Interviewer: What is the target?

Designer: Isoform 2 of sigma-1A, a small subunit of the AP-1 clathrin adaptor complex. The site combines a strand and its adjoining loop with neighboring helices, offering both charged and hydrophobic side chains.

Interviewer: The target's sequence is MMRFMLLFSRQGKLRLQKWYLATSDKERKKMVRELMQVVLARKPKMCSFLEWRDLKVVYKRYASLYFCCAIEGQDNELITLELIHRYVELLDKYFGSVCELDIIFNFEKAYFILDEFLMGGDVQDTSTFPFSH

The starting binder, a nanobody numbered sequentially along its chain, is QVQLVESGGGLVQAGGSLRLSCAASGYTIDDYIMGWFRQAPGKEREGVAAMFPPINDALYADSVKGRFTISRDKGKNTVYLQMDSLKPEDTATYYCAALSQRGDVSQYWQWGQGTQVTVSS

Predicted starting complex, target first:
């Protein structure tokens, strides 16, 4: 299952976070700080996947923001990357969100649309959904 | 849960200044992303400025950078938008908005009722 999603800037400023497992504020802050450091230290041409702690991390840059998802070891990172691509496509082409502020403003709308669409077909089946559990 | 009340809108000549206020009640805004948004007639609502706890760094729309400044007063639980060098295209209803920074619940922007800003040429 997906553990969390982050949106953060190239300068290491956290903009949005969504957590799918209960996690203390102290641990969330620690994990966010550590993961941002690891992702931002990577060179631009490195692949969008890395291992961090007991998680797989999938990330992609759009405009000045990083979209970052942490998933469990059994989850499919390629499906997760496609999910991030769908977010970027929706924000860019449907909402016309090109600046950092507009992306942050429209992210919850994009999340609601994609979650409802993906869940509308088969809520209990994990064969086609990157984060069905 | 947060109630937001905007004030300070009005009519101003181009090149002038206004300061909008957003008073929050029912909650302290220390852990909230605070934002200003605007909507001109016939257009979609757009982000103008936002401030991110705990360091309270700010983001601005490109159209307002260098002219607008978001700030806060912890003692009054209030967020401000200082608008300088106003242009006719800044004419809109301006909304204050708040979003919890916690991230562990479903979150939606909480909106105020808006205040009108009209910039005449």
């Amino acid at each position: 299952m997906m553990r969390f999603m982050l949106l953060f800037s190239r300068q290491g400023k956290l903009r949005l976070q969504k957590w799918y497992l209960a996690t203390s504020d102290k641990e969330r802050k620690k994990m966010v700080r550590e993961l941002m450091q690891v992702v931002l230290a990577r060179k631009p041409k490195m692949c969008s996947f890395l291992e961090w702690r007991d998680l797989k991390v999938v990330y992609k840059r759009y405009a000045s923001l990083y979209f970052c998802c942490a998933i469990e070891g059994q989850d499919n990172e390629l499906i997760t990357l496609e999910l991030i691509h769908r977010y970027v496509e929706l924000l860019d082409k449907y909402f016309g969100s090109v600046c950092e502020l507009d992306i942050i403003f429209n992210f919850e709308k994009a999340y609601f649309i994609l979650d409802e669409f993906l869940m509308g077909g088969d809520v209990q089946d994990t064969s086609t959904f990157p984060f069905s559990h | 849960q947060v109630q937001l009340v905007e004030s300070g809108g009005g009519l101003v000549q181009a090149g002038g200044s206004l300061r909008l206020s957003c008073a929050a009640s029912g909650y302290t805004i220390d852990d909230y992303i605070m934002g200003w948004f605007r909507q001109a007639p016939g257009k979609e609502r757009e982000g103008v400025a936002a401030m991110f706890p705990p360091i309270n760094d700010a983001l601005y729309a490109d159209s307002v950078k260098g002219r607008f400044t978001i700030s806060r007063d912890k003692g009054k639980n209030t967020v401000y938008l200082q608008m300088d060098s106003l242009k006719p295209e800044d004419t809109a209803t301006y909304y204050c908005a708040a979003l919890s920074q916690r991230g562990d619940v479903s979150q939606y922007w909480q909106w105020g009722q808006g205040t009108q800003v009209t910039v005449s040429s």

What are the outcomes based on?

Designer: Every structure and every effect on binding is computed by a prediction model, not measured.

Interviewer: What happens with L59H+D104Y, in CDR2 and CDR3?

Designer: It scores far below the starting design. The binder's Leu59 originally rests against the target's Arg15 and Glu100, while Asp104 forms a salt bridge with target Arg28. The variant has no reliable pose, so neither replacement can be singled out.

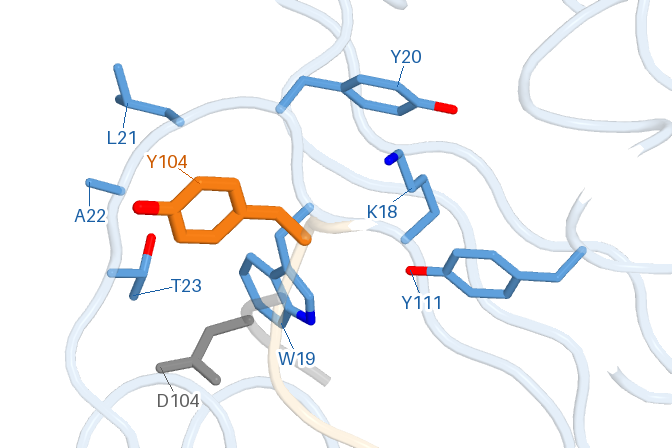
D104Y near target Lys18, Trp19 and Tyr111, with the old side chain gray, the new one orange and target residues blue. Only one of the repeated predictions is pictured each time, with dashes for its possible hydrogen bonds; the description keeps to bonds found in a majority of the models.

Interviewer: And I33E+G103A, in CDR1 and CDR3?

Designer: That is predicted to destabilize the complex severely. Ile33 only grazes the target's Arg15 and Leu16, and Gly103 hydrogen-bonds to target Trp19, backbone to backbone. Adding charge or restricting the loop could be costly, but the new pose is too uncertain to tell.

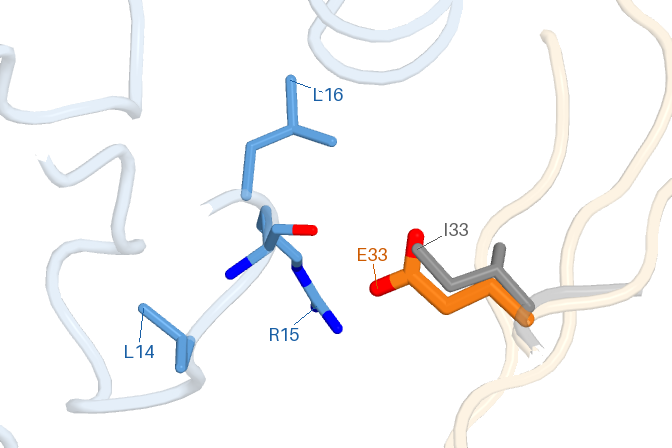
I33E, laid onto the earlier design's pose, beside target Leu14, Arg15 and Leu16.

Interviewer: What about F52Y+W109K, in CDR2 and CDR3?

Designer: It scores far below the start. Phe52 lies against the target's Arg15 and Ile104, and Trp109 against its Glu108. Lysine might seem a natural partner for glutamate, yet no dependable pose emerges.

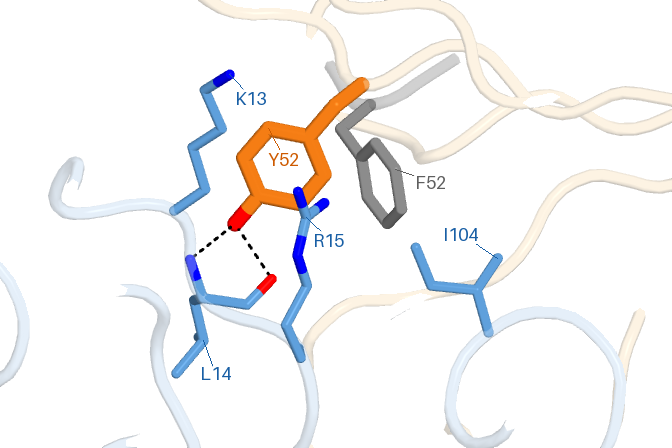
F52Y beside target Lys13, Arg15 and Ile104.

Interviewer: How does F52T+Y108F fare?

Designer: It scores about level, so the start remains the running best. Thr52 trades the ring's packing for a hydrogen bond to target Arg15. In CDR3, Phe108 settles against the target's Phe107, Glu108, Tyr111 and Phe112, where tyrosine made little contact. Binder Leu59 loses its packing, so gains and losses may cancel.

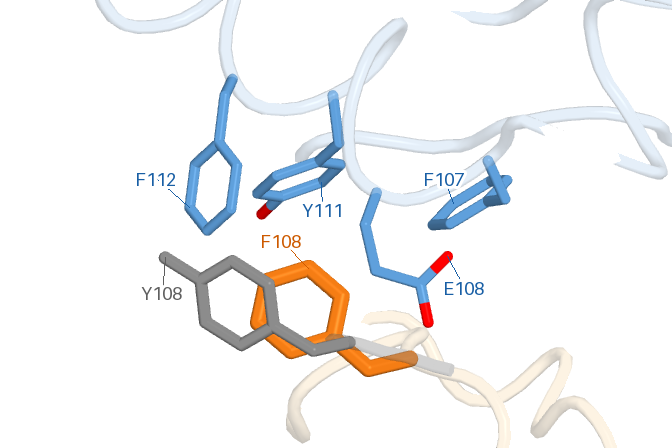
Y108F among target Phe107, Glu108, Tyr111 and Phe112.

Interviewer: Take P54Y+L99I+Q107P, spanning CDR2 and CDR3.

Designer: This step is predicted to stabilize the complex and becomes the running best. Tyr54 reaches the target's Lys29, where proline had no steady partner. Ile99 and Pro107 replace glancing contacts with packing on target Phe107, with Ile99 also meeting target Glu108 and Pro107 target Tyr111. Binder Ser106 gains a hydrogen bond to target Asp115. Covering the aromatic patch plausibly helps, though the credit is shared.

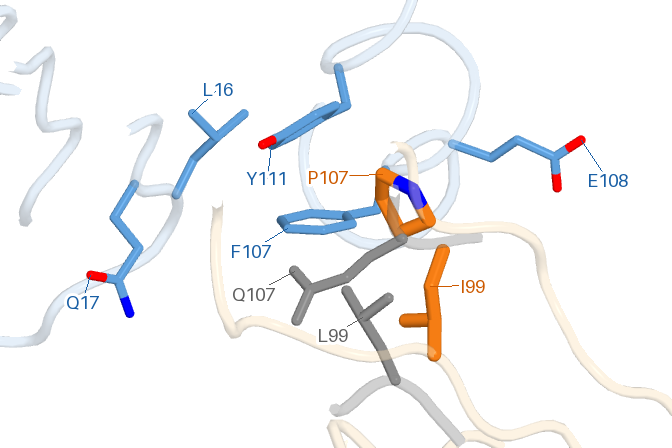
Q107P and L99I near target Phe107, Glu108 and Tyr111.

Interviewer: What does I99L+V105R do in CDR3?

Designer: It falls far below the running best. Leu99 keeps the target's Phe107 but loses its Glu108, and binder Ser106 lets go of target Asp115. Binder position 105 has no steady partner with either side chain, so the contacts hardly explain so large a drop.

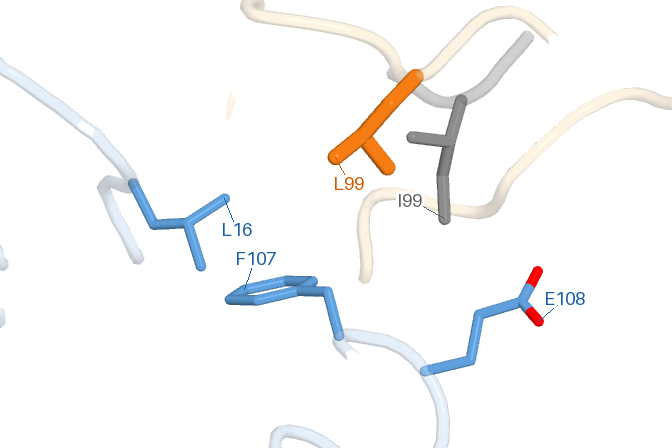
I99L beside target Leu16, Phe107 and Glu108.

Interviewer: And P53G+S100D, in CDR2 and CDR3?

Designer: The pair scores above the running best and is carried forward. Neither position makes much contact before or after. However, binder Tyr54 now packs against target Leu14 and hydrogen-bonds to its backbone, while binder Ile55 regains its original contact with target Lys13. Glycine's flexibility may let CDR2 settle, although Asp100 could also contribute.

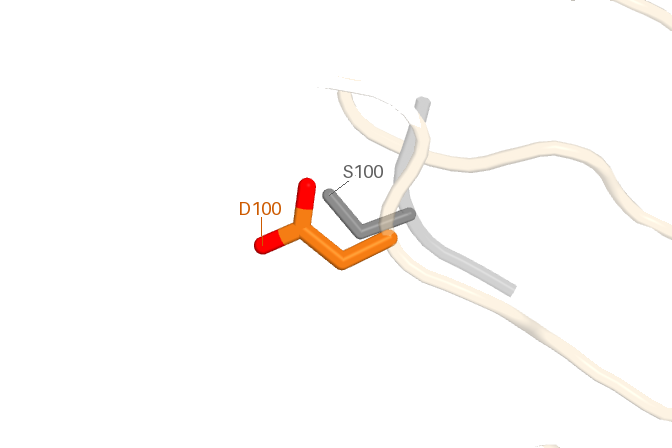
S100D, with no target residue close enough to be drawn.

Interviewer: What about L59I+R102Q+D104E?

Designer: A large destabilization of the complex is predicted. Ile59 shifts from the target's Arg15 and Glu100 toward its Leu101 and Phe105. Gln102 still hydrogen-bonds to target Arg28, and Glu104 preserves the salt bridge there. But CDR3 loses its hydrogen bonds to target Gln17, Trp19 and Asp115, suggesting that the loop's placement matters more than that charge pair.

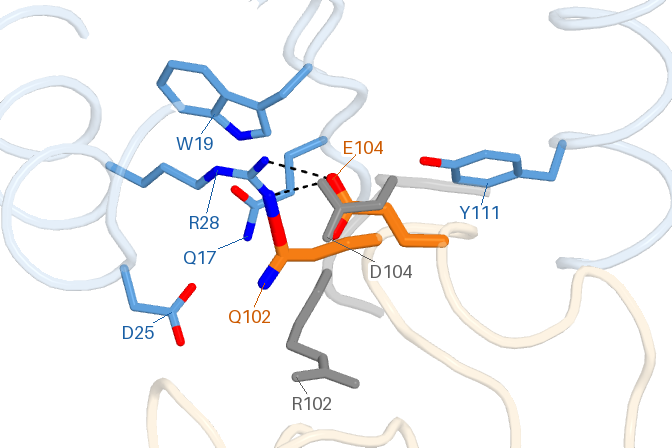
R102Q and D104E near target Gln17, Trp19 and Arg28.

Interviewer: How does I55W+I99Y+W109N compare?

Designer: It scores far below the running best. Trp55 extends beyond the target's Lys13 to Leu14 and Met36, but binder Tyr54 loses its hold on that Leu14. Tyr99 keeps only target Phe107, and Asn109 gives up tryptophan's packing and backbone hydrogen bond with target Glu108. The extra bulk apparently cannot offset these losses.

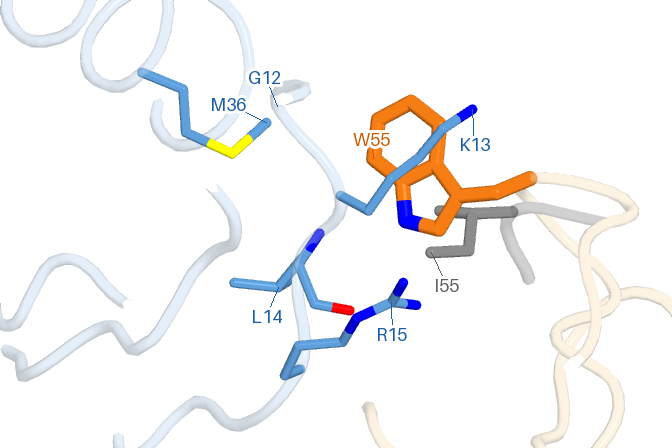
I55W near target Lys13, Leu14 and Met36.

Interviewer: And I55Q+D104S?

Designer: It is predicted to stabilize the complex, making it the running best. Where isoleucine simply packed on target Lys13, Gln55 adds hydrogen bonds to that residue and to the backbone of target Leu14, a bond Tyr54 gives up. Ser104 abandons the salt bridge with target Arg28, while binder Gln101 gains hydrogen bonds to the target's Tyr111 and Arg15 backbone. Glutamine's amide probably suits these exposed backbone groups.

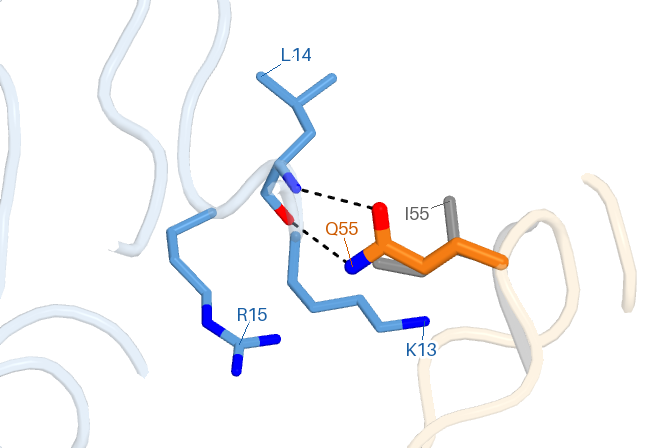
I55Q beside target Lys13, Leu14 and Arg15.

Interviewer: What comes of I33Y+Q55Y+Q101V, touching each CDR?

Designer: That scores below the running best. Tyr33 keeps isoleucine's contact with target Phe107 and adds hydrogen bonds to target Leu14 and Arg15, but binder Phe52 loses its packing, perhaps through crowding. Tyr55 drops the hydrogen bond to target Lys13, and Val101, lacking an amide, loses the one to the target's Arg15 backbone.

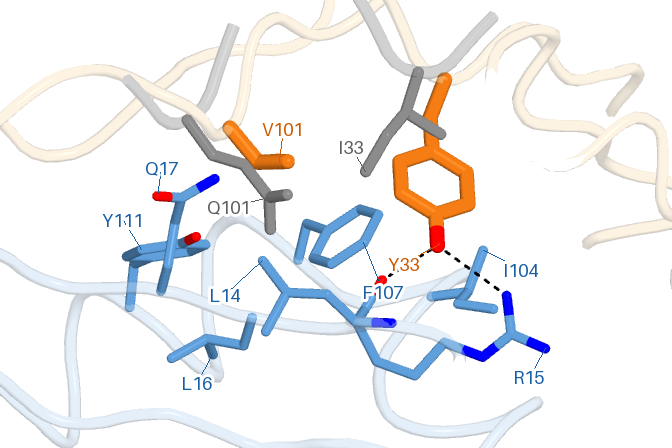
Q101V and I33Y near target Arg15, Gln17, Phe107 and Tyr111.

Interviewer: And S106Q+P107E, in CDR3?

Designer: The prediction is that it destabilizes the complex. Ser106 hydrogen-bonds to the target's Lys18 and Asp115, whereas the longer glutamine finds no steady partner. Glu107 stays on target Tyr111 and forms a salt bridge with Lys18, but sits near Asp115, where repulsion may offset the gain.

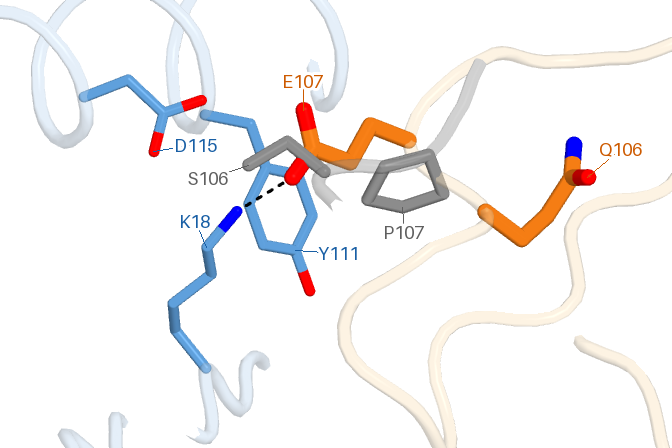
P107E and S106Q near target Lys18, Tyr111 and Asp115.

Interviewer: What about Q101R+R102K+G103E, in the same loop?

Designer: It scores far below the running best. Arg101 loses glutamine's hydrogen bonds, and Lys102 loses arginine's salt bridge with target Asp25. Glu103 pairs with target Arg28 and packs on target Lys18 and Trp19, much more contact than glycine has by now. Yet binder Ser106 detaches, so the loop's polar network seems disrupted.

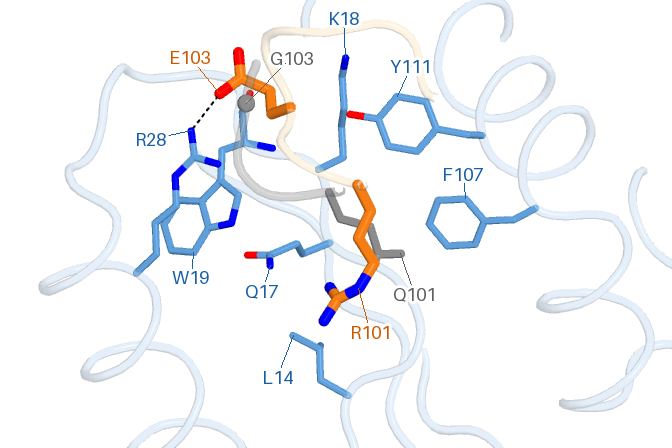
Q101R and G103E near target Lys18, Trp19, Arg28 and Phe107.

Interviewer: How does I33V+A50M do, in CDR1 and CDR2?

Designer: It scores about the same and is not kept. The shorter Val33 draws back from target Phe107, while Met50 packs against target Ile104 and Phe105, which alanine only brushes. This looks like an even exchange of hydrophobic contact.

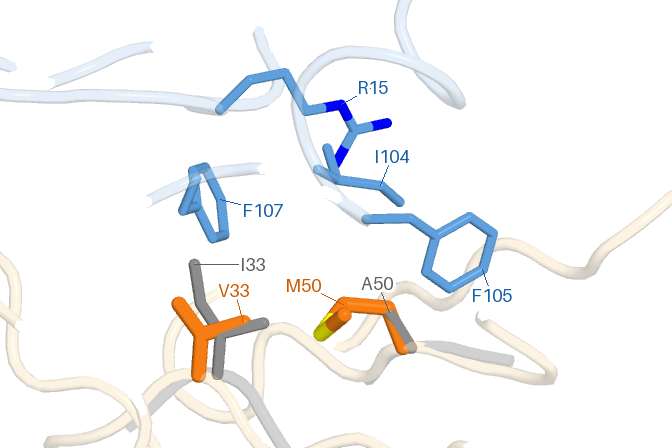
A50M and I33V near target Ile104, Phe105 and Phe107.

Interviewer: And F52Y+W109K, now on this running best?

Designer: Again it is predicted to destabilize the complex severely, leaving no trustworthy pose. Phe52 had covered the target's Arg15 and Ile104, and Trp109 its Phe107 and Glu108. Position 109 is suspect because the variant with Asn109 also fares badly, but no step isolates it.

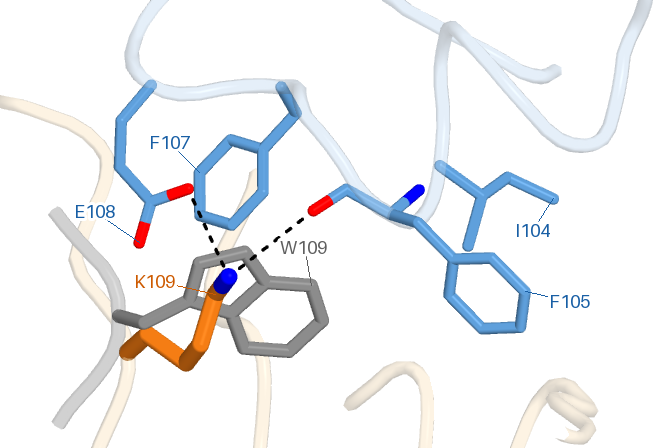
W109K near target Ile104, Phe107 and Glu108.

Interviewer: Which design is best overall?

Designer: The one carrying P53G+P54Y+I55Q+L99I+S100D+D104S+Q107P. It scores far above the start, with a confidently predicted interface, and reads QVQLVESGGGLVQAGGSLRLSCAASGYTIDDYIMGWFRQAPGKEREGVAAMFGYQNDALYADSVKGRFTISRDKGKNTVYLQMDSLKPEDTATYYCAAIDQRGSVSPYWQWGQGTQVTVSS

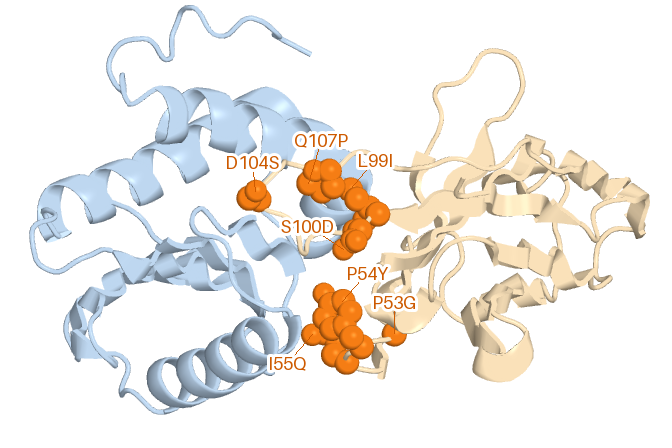
The whole final complex, with the target pale blue, the binder pale orange and side chains that differ from the start as orange spheres.

Interviewer: So what does this target want from a binder?

Designer: The predictions favor hydrophobic cover for its Ile104, Phe105, Phe107 and Tyr111, supplied by the binder's Ile33, Phe37, Phe52, Leu59, Ile99, Pro107 and Trp109. They also favor well-placed polar groups: binder Gln55 and Gln101 along the backbone of target Leu14 and Arg15, and a small Ser106 between target Lys18 and Asp115. Binder Asp57 and Arg102 pair with target Arg15 and Asp25, while a salt bridge to target Arg28 appears dispensable.

Since the replacements come in groups, the cautions are inferences. The predictions weigh against small or charged residues in place of binder Trp109, acid near target Asp115, and added bulk or charge that costs CDR3 its hydrogen bonds.